# Fitting a minibinder to thioredoxin-like protein 4B

The starting design is a 91-residue helical minibinder that rests its fourth and fifth helices against a eukaryotic target, thioredoxin-like protein 4B.

Target sequence: MSSFLLPTLTKKREVDSFIRDTLEKVLVLRFGRPSQPESAHLDDILYKSSRDVSRFAAIALVDADAEEVQVYIKYFDITVLPSTLFFFNAHHMKMDSGSADHTKWVGSFYAKQDFIDVVEVIFRGAMKGKLIVTCPLPPERIPRFQLLYKDV

Starting binder: GVADELIRIARESPTPREAMREFGRISEGEAERLASSYDESAAIRIRRLVRDRRQARREVRETEDGEERRLWLRFFDSAANRLARVLRELQ

Structure prediction before any mutation:
């Protein structure tokens, strides 16, 4: 299996362009720090998933330490890394996973298939014109890290 | 002030619908003045959270599908609590 290199964004205009220009696919926008183990774990899942989801999703990594993206860290209220946001045709997609924050996925996934299932549900909802969907994963498949965000 | 009012609404409203009604009384001008009373970094966060709550309120009013409306109500409640937490931390 060959890995597909995912774009790493460090400039605000790059993030803006991806949000604006990724059309008819879910943009998976991961804010993270490669040296952090949880970010590395998520990035491995994203790399391995990229081919499987390529027909309905595009994945981009944002360097959370880059100066120019701090406005997005604040705007999206990113307090824990990694955090992943989903967009469709420039619209910010929301997902109710039982957590206190429907605007982003915090942390990693237990398995590659869990990530794929999440993105697929977002895509299908977006194709129906929805801006908010229900997470397809049962509670035991949602990492504890996501739940702890609610309490901070 | 408006910040204290938002914190009170999130803490004290008996239901998300009542909180949504109370939030709707806060004008765009009042919300902008609130955000502008903080430094740029904090203002960005506040403006986003205010916008999220406004979107959710609009969607609850306009969405015909009951299940989708319930999702937007839960989103509103989440955004309201996050905004209240941010405002409390900035005091």
């Amino acid at each position: 299996m060959s890995s597909f290199l995912l774009p790493t964004l460090t400039k605000k205009r790059e993030v803006d362009s991806f949000i604006r220009d990724t059309l008819e696919k879910v943009l998976v926008l991961r804010f993270g720090r490669p040296s952090q183990p949880e970010s590395a774990h998520l990035d491995d899942i994203l790399y391995k998933s990229s081919r499987d989801v390529s027909r309905f999703a595009a994945i981009a990594l944002v360097d959370a330490d880059a100066e120019e993206v701090q406005v997005y860290i604040k705007y999206f209220d990113i307090t824990v890394l990694p955090s992943t946001l989903f967009f469709f045709n420039a619209h910010h997609m929301k997902m109710d996973s039982g957590s206190a924050d429907h605007t982003k996925w915090v942390g990693s996934f237990y398995a590659k298939q869990d990530f794929i299932d999440v993105v697929e549900v977002i895509f299908r909802g977006a194709m129906k014109g929805k801006l908010i969907v229900t997470c397809p994963l049962p509670p035991e498949r949602i990492p504890r890290f996501q739940l702890l965000y609610k309490d901070v | 002030g408006v910040a204290d009012e938002l914190i009170r609404i999130a803490r004290e409203s008996p239901t998300p619908r009542e909180a949504m009604r109370e939030f709707g009384r806060i004008s765009e001008g009042e919300a902008e003045r609130l955000a502008s009373s903080y430094d740029e970094s904090a203002a960005i966060r506040i403006r986003r959270l205010v916008r999220d709550r406004r979107q959710a309120r609009r969607e609850v009013r306009e969405t015909e599908d009951g299940e989708e409306r319930r999702l937007w109500l839960r989103f509103f409640d989440s955004a309201a609590n996050r905004l209240a937490r941010v405002l409390r931390e900035l005091q």

Every structure and binding outcome here is computed, and none has been measured in an experiment.

On binder helix 4, S41, I44 and R48 lie along the target's helical stretch K74 to F76, while R45 forms a salt bridge with target D77. On helix 5, L71, W72 and F75 cover a largely strand-built surface around target I132. Farther along, binder S78 and R82 reach the target loop carrying A100 and D101.

Each trial applies edits chosen by a script to the baseline, the best design so far.

## Around the target's strands and helix

Trial 1. The binder bearing I26F, I44E, E59Y and L71R is predicted to stick to the target worse than the baseline. In the starting design, binder I44 rests on target K74 and Y75, and binder L71 on target D96, I132 and V133. Putting charges at both hydrophobic contacts is a plausible cause, but the variant cannot be placed reliably and no edit can be singled out. The starting design stays.

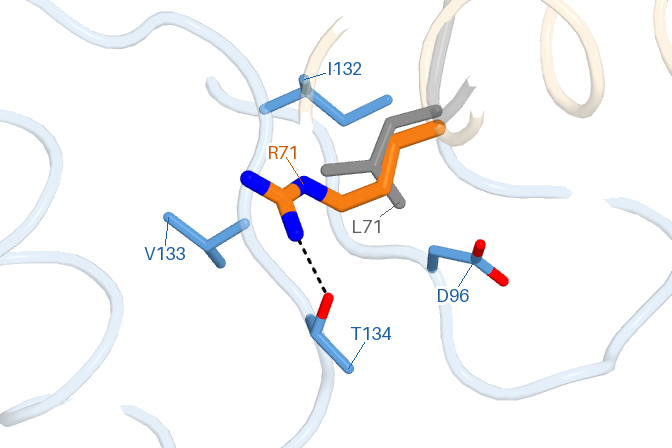
Binder edit L71R beside target D96, I132, V133 and T134, with the old side chain in gray, the new one in orange and target residues in blue. Dashes in these pictures mark polar contacts in a single prediction; some don't hold up in repeat predictions, and the text doesn't count them.

Trial 2. With T63S and F75D, predicted binding goes up. Binder F75 lies against target K94, H102, T103 and I132, mostly polar company for a phenyl ring. Aspartate still touches K94 and I132, and adds a salt bridge to K94 and a hydrogen bond to H102. Binder D52 also gains a bridge to that lysine. Binder position 63 has no lasting contact either way, so F75D is the likelier contributor. Both edits enter the baseline.

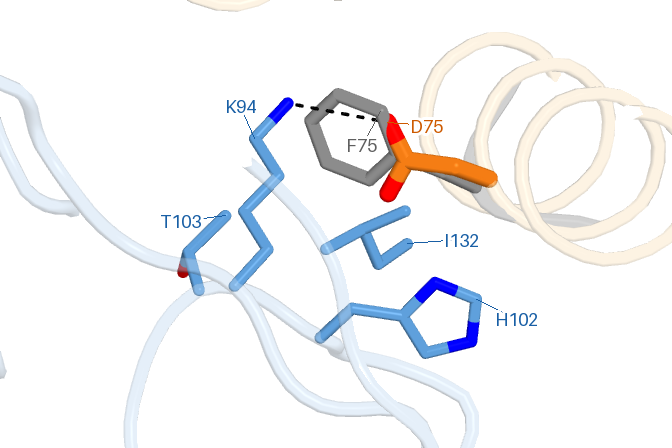
Binder edit F75D among target K94, H102, T103 and I132.

Trial 3. I44Y and E67D leave predicted affinity diminished versus the baseline. Binder I44 touches both K74 and Y75 of the target, whereas tyrosine keeps only K74, and neighboring binder S41 loses its hold on that lysine. The ring may fit here less well than a compact branched chain. Binder position 67 stays off the target, and a new salt bridge from binder R82 to target D151 does not make up the difference. Neither edit is kept.

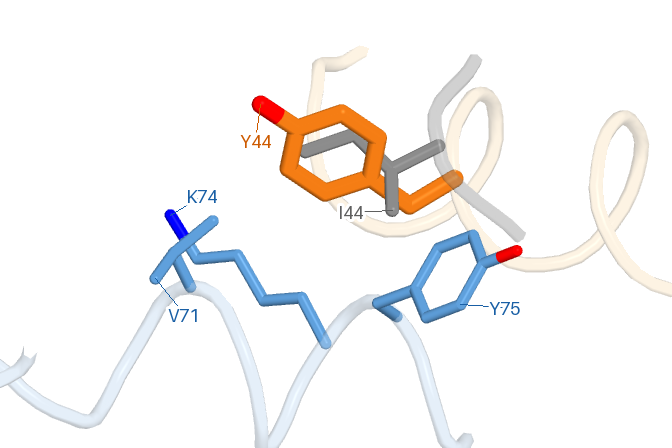
Binder edit I44Y next to target V71, K74 and Y75.

Trial 4. The variant with L71F and R82E, modelled against the target, shows a large loss in affinity. Phenylalanine may be too bulky for the leucine's place on target I132 and V133, and glutamate reverses the charge that pairs binder R82 with target D101. Without a dependable model of the complex, both explanations remain guesses. The baseline stands.

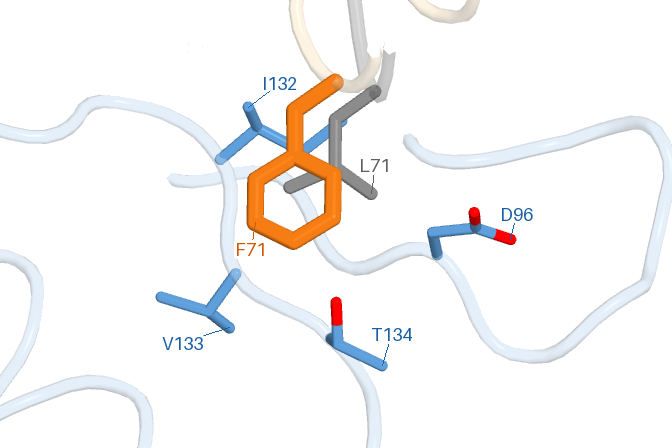
Binder edit L71F with target D96, I132, V133 and T134.

## The target's A100 loop and nearby strands

Trial 5. Introducing S78E and R82E is predicted to lower binding sharply. Binder S78 gives up its hydrogen bond to the backbone of target A100, and the glutamate merely leans on target H102. Binder position 82 loses its salt bridge with target D101 and ends up near another acid, target D77. The binder shifts, breaking helix 4 contacts that include the R45 bridge to D77. Charge repulsion probably contributes, and the edits are dropped.

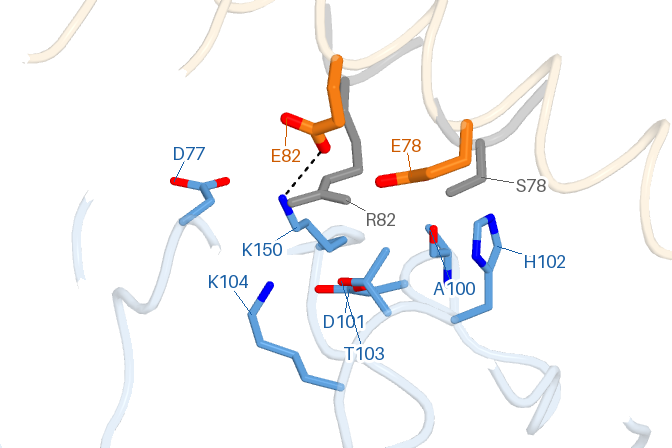
Binder edits S78E and R82E near target D77, A100, D101 and H102.

Trial 6. If the binder takes on S41E, D52E, E59W and L71N, its complex is expected to form less readily. There are new contacts: binder W59 meets target L131, and binder N71 trades the leucine's contact with target V133 for a hydrogen bond to T134. But binder E41 no longer holds target K74, and binder E52 lacks the aspartate's bridge to target K94 despite having the same charge. These losses seem to outweigh the gains, and the baseline is unchanged.

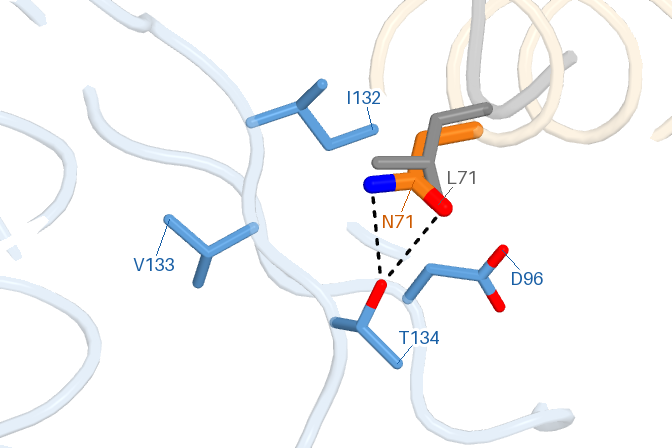
Binder edit L71N against target D96, I132, V133 and T134.

Trial 7. The binder bearing W72I, D75A, S78Y and R88L is predicted to stick far worse than the baseline. These edits remove the tryptophan covering target L131 and I132, the carboxylate serving target K94 and H102, and the small serine beside target A100. Binder R88 only grazes the target to begin with. No trustworthy bound arrangement emerges, so the cost cannot be divided among the edits, and none is kept.

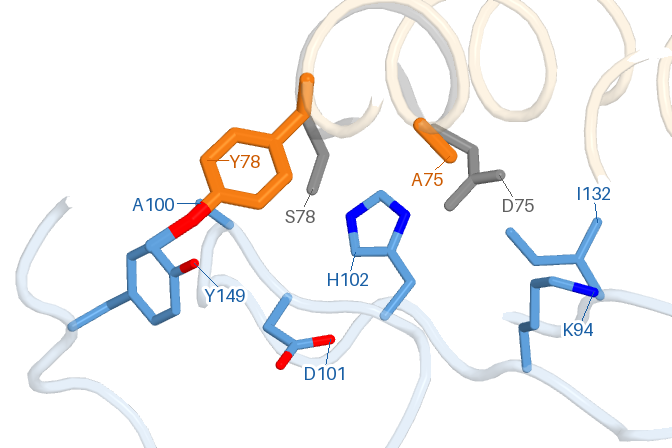
Binder edits S78Y and D75A with target K94, A100, D101, H102 and I132.

Trial 8. With L49H and S78N, computed binding goes up. Where binder S78 bonds only to the backbone of target A100, asparagine reaches the backbone of S99, A100 and H102, and also bonds to the H102 side chain. Its amide both donates and accepts hydrogen bonds, which likely suits an exposed loop. Binder H49 adds a hydrogen bond to target D77, where leucine has no stable contact. Either edit may matter, and both join the baseline.

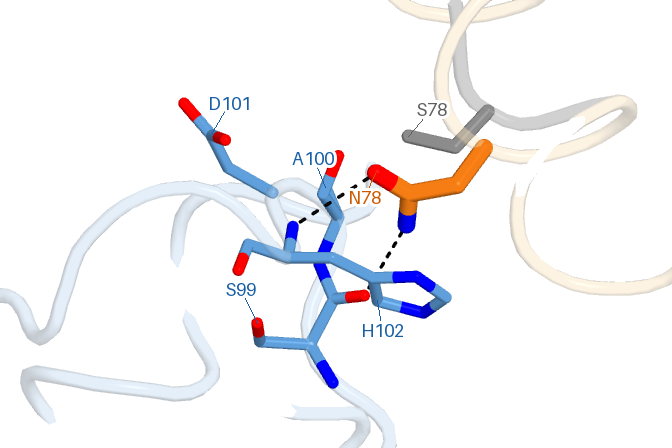
Binder edit S78N along target S99, A100, D101 and H102.

## The target's charged residues

Trial 9. S37Q and R82Q leave predicted affinity greatly diminished versus the baseline. Binder position 37 stays clear of the target. At binder position 82, glutamine loses the salt bridge to target D101 and only brushes D77 and K150, while binder N78 loses part of its backbone bonding. In this background, the arginine may help seat its neighbor on the loop. The edits are discarded.

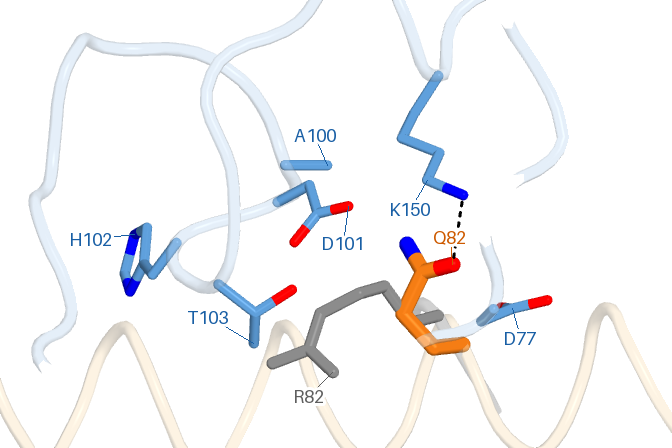
Binder edit R82Q near target D77, A100, D101 and K150.

Trial 10. The variant with E62L and R82Q shows a large loss in modelled affinity. Binder Q82 now finds a hydrogen bond to the backbone of target A100, but the D101 bridge is gone and binder N78 lets go of the target's H102 backbone. Binder position 62 has no persistent contact before or after. The neutral hydrogen bond alone appears to be a poor substitute for the charge pair, and the baseline holds.

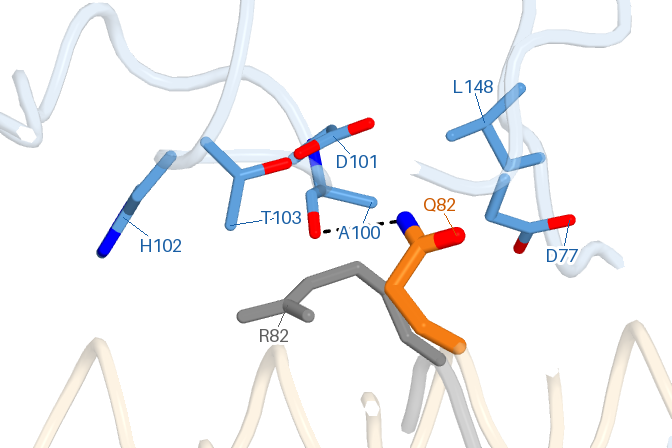
Binder edit R82Q beside target A100, D101, H102 and T103.

Trial 11. Introducing R48K, R51Q, D52S and D75N is expected to lower binding severely. In the baseline, binder R48 and R51 engage target Y75, while binder D52 and D75 both pair with target K94. The edits shorten the first pair and neutralize the second. Leaving K94 without its acidic partners is a reasonable suspect, though the variant's position on the target is too uncertain to check. Nothing carries forward.

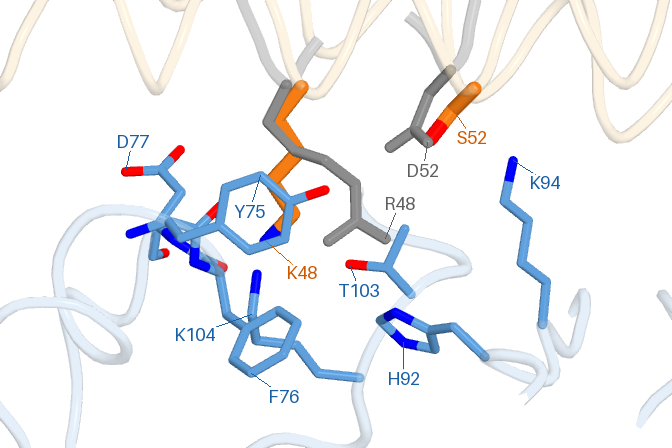
Binder edits R48K and D52S, laid onto the earlier design's pose, with target Y75, F76, H92 and K94.

Trial 12. If the binder undergoes T15S and R82Q, its complex is predicted to form much less readily. Binder position 15 sits in a loop outside the interface. Binder Q82 again lacks the bridge to target D101, and binder N78 loses its bond to target S99. Similar results with different, noncontacting companion edits point to R82Q as the cost on this baseline, which stays in place.

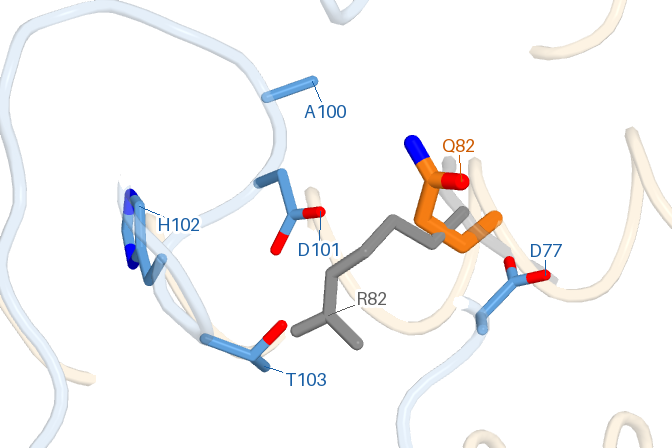
Binder edit R82Q with target D77, A100, D101, H102 and T103.

Trial 13. The binder bearing S41D, R53M, A79E and R82Q is predicted to stick better than the baseline. Binder D41 keeps the serine's contact with target K74 and adds a salt bridge. Binder E79 bridges to target K94, which alanine does not reach, while binder position 53 stays uninvolved.

Binder Q82 bonds to the backbone of target A100 just as in trial 10, so that bond cannot explain the different result. More likely, the new charge pairs compensate for the lost bridge to target D101. Removing the arginine also takes a positive charge away from target K94. All four edits enter the baseline.

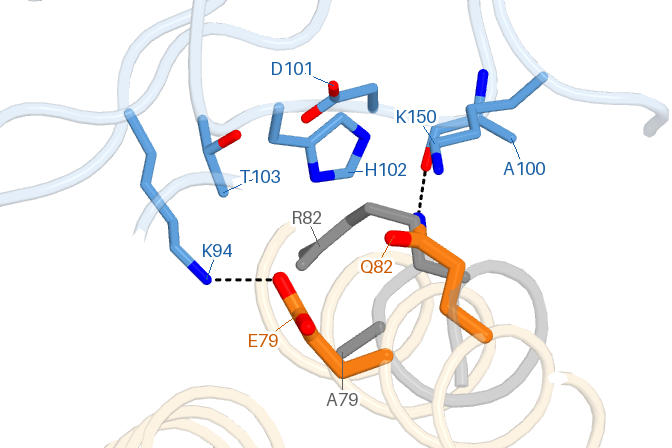
Binder edits R82Q and A79E near target K94, A100, D101 and H102.

Trial 14. With D41S, H49L, D75E and N78R, predicted binding goes down steeply. Binder S41 loses the bridge to target K74, while binder position 49 has no steady partner in either design. Binder E75 keeps the aspartate's contacts, and binder R78 still bonds to target H102 but moves its backbone bond from A100 to S99. Binder R85 also releases target D151. These changes only partly explain so large a drop, and the edits are set aside.

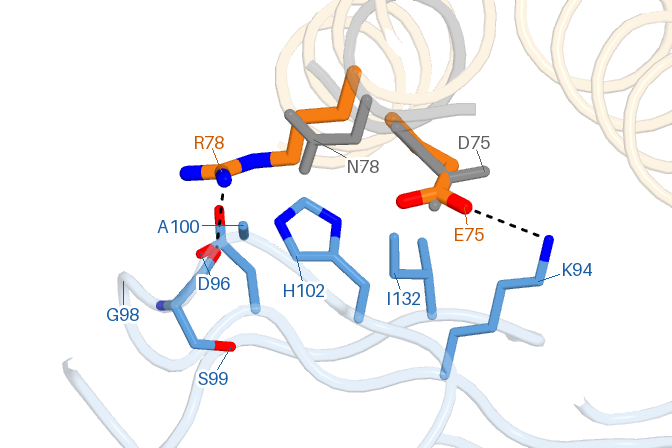
Binder edits D75E and N78R among target K94, S99, A100, H102 and I132.

Trial 15. R45F, D52K, D65P and L71E leave computed affinity far below the baseline's. R45F removes a partner of target D77, D52K puts a positive charge by target K94, and L71E puts an acid by target D96. Binder D65 has only a glancing contact with target K130. Mismatched charges are a likely cause, but there is no reliable bound model to confirm it. The baseline remains.

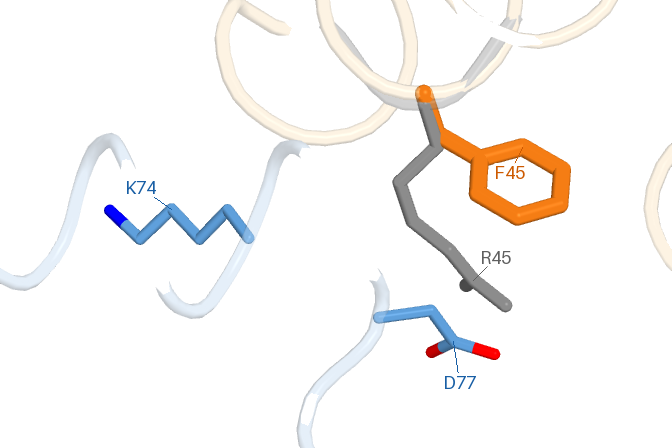
Binder edit R45F, laid onto the earlier design's pose, beside target K74 and D77.

## The whole interface

The best design comes from trial 13 and is predicted to bind far better than the start, with a confidently modelled interface. It carries S41D, L49H, R53M, T63S, F75D, S78N, A79E and R82Q.

Final binder: GVADELIRIARESPTPREAMREFGRISEGEAERLASSYDEDAAIRIRRHVRDMRQARREVRESEDGEERRLWLRDFDNEANQLARVLRELQ

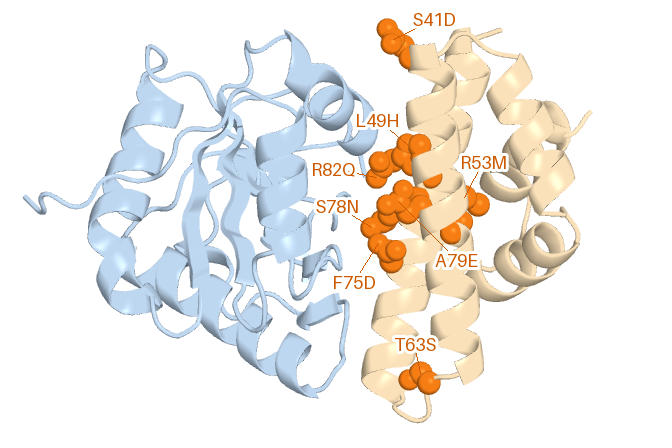
The final complex, with the target in pale blue, the binder in pale orange and side chains that differ from the start as orange spheres.

The predictions favor acids facing the target's lysines: binder D52, D75 and E79 around K94, binder D41 at K74, and binder E68 at K130. Binder R45 and R74 supply the opposite charge for target D77 and D96. Hydrophobic contact comes from binder I44 on target K74 and Y75, and from binder L71 and W72 around target I132. For the target's A100 loop, the favored partner is a compact amide, binder N78.

The predictions disfavor every variant that replaces binder I44 or L71 with an aromatic or polar residue, strips the acid from binder position 52 or 75, or puts one at 82, though these edits always come with others. At binder position 82 they favor arginine paired with target D101, and accept glutamine only in the design that adds salt bridges to target K74 and K94.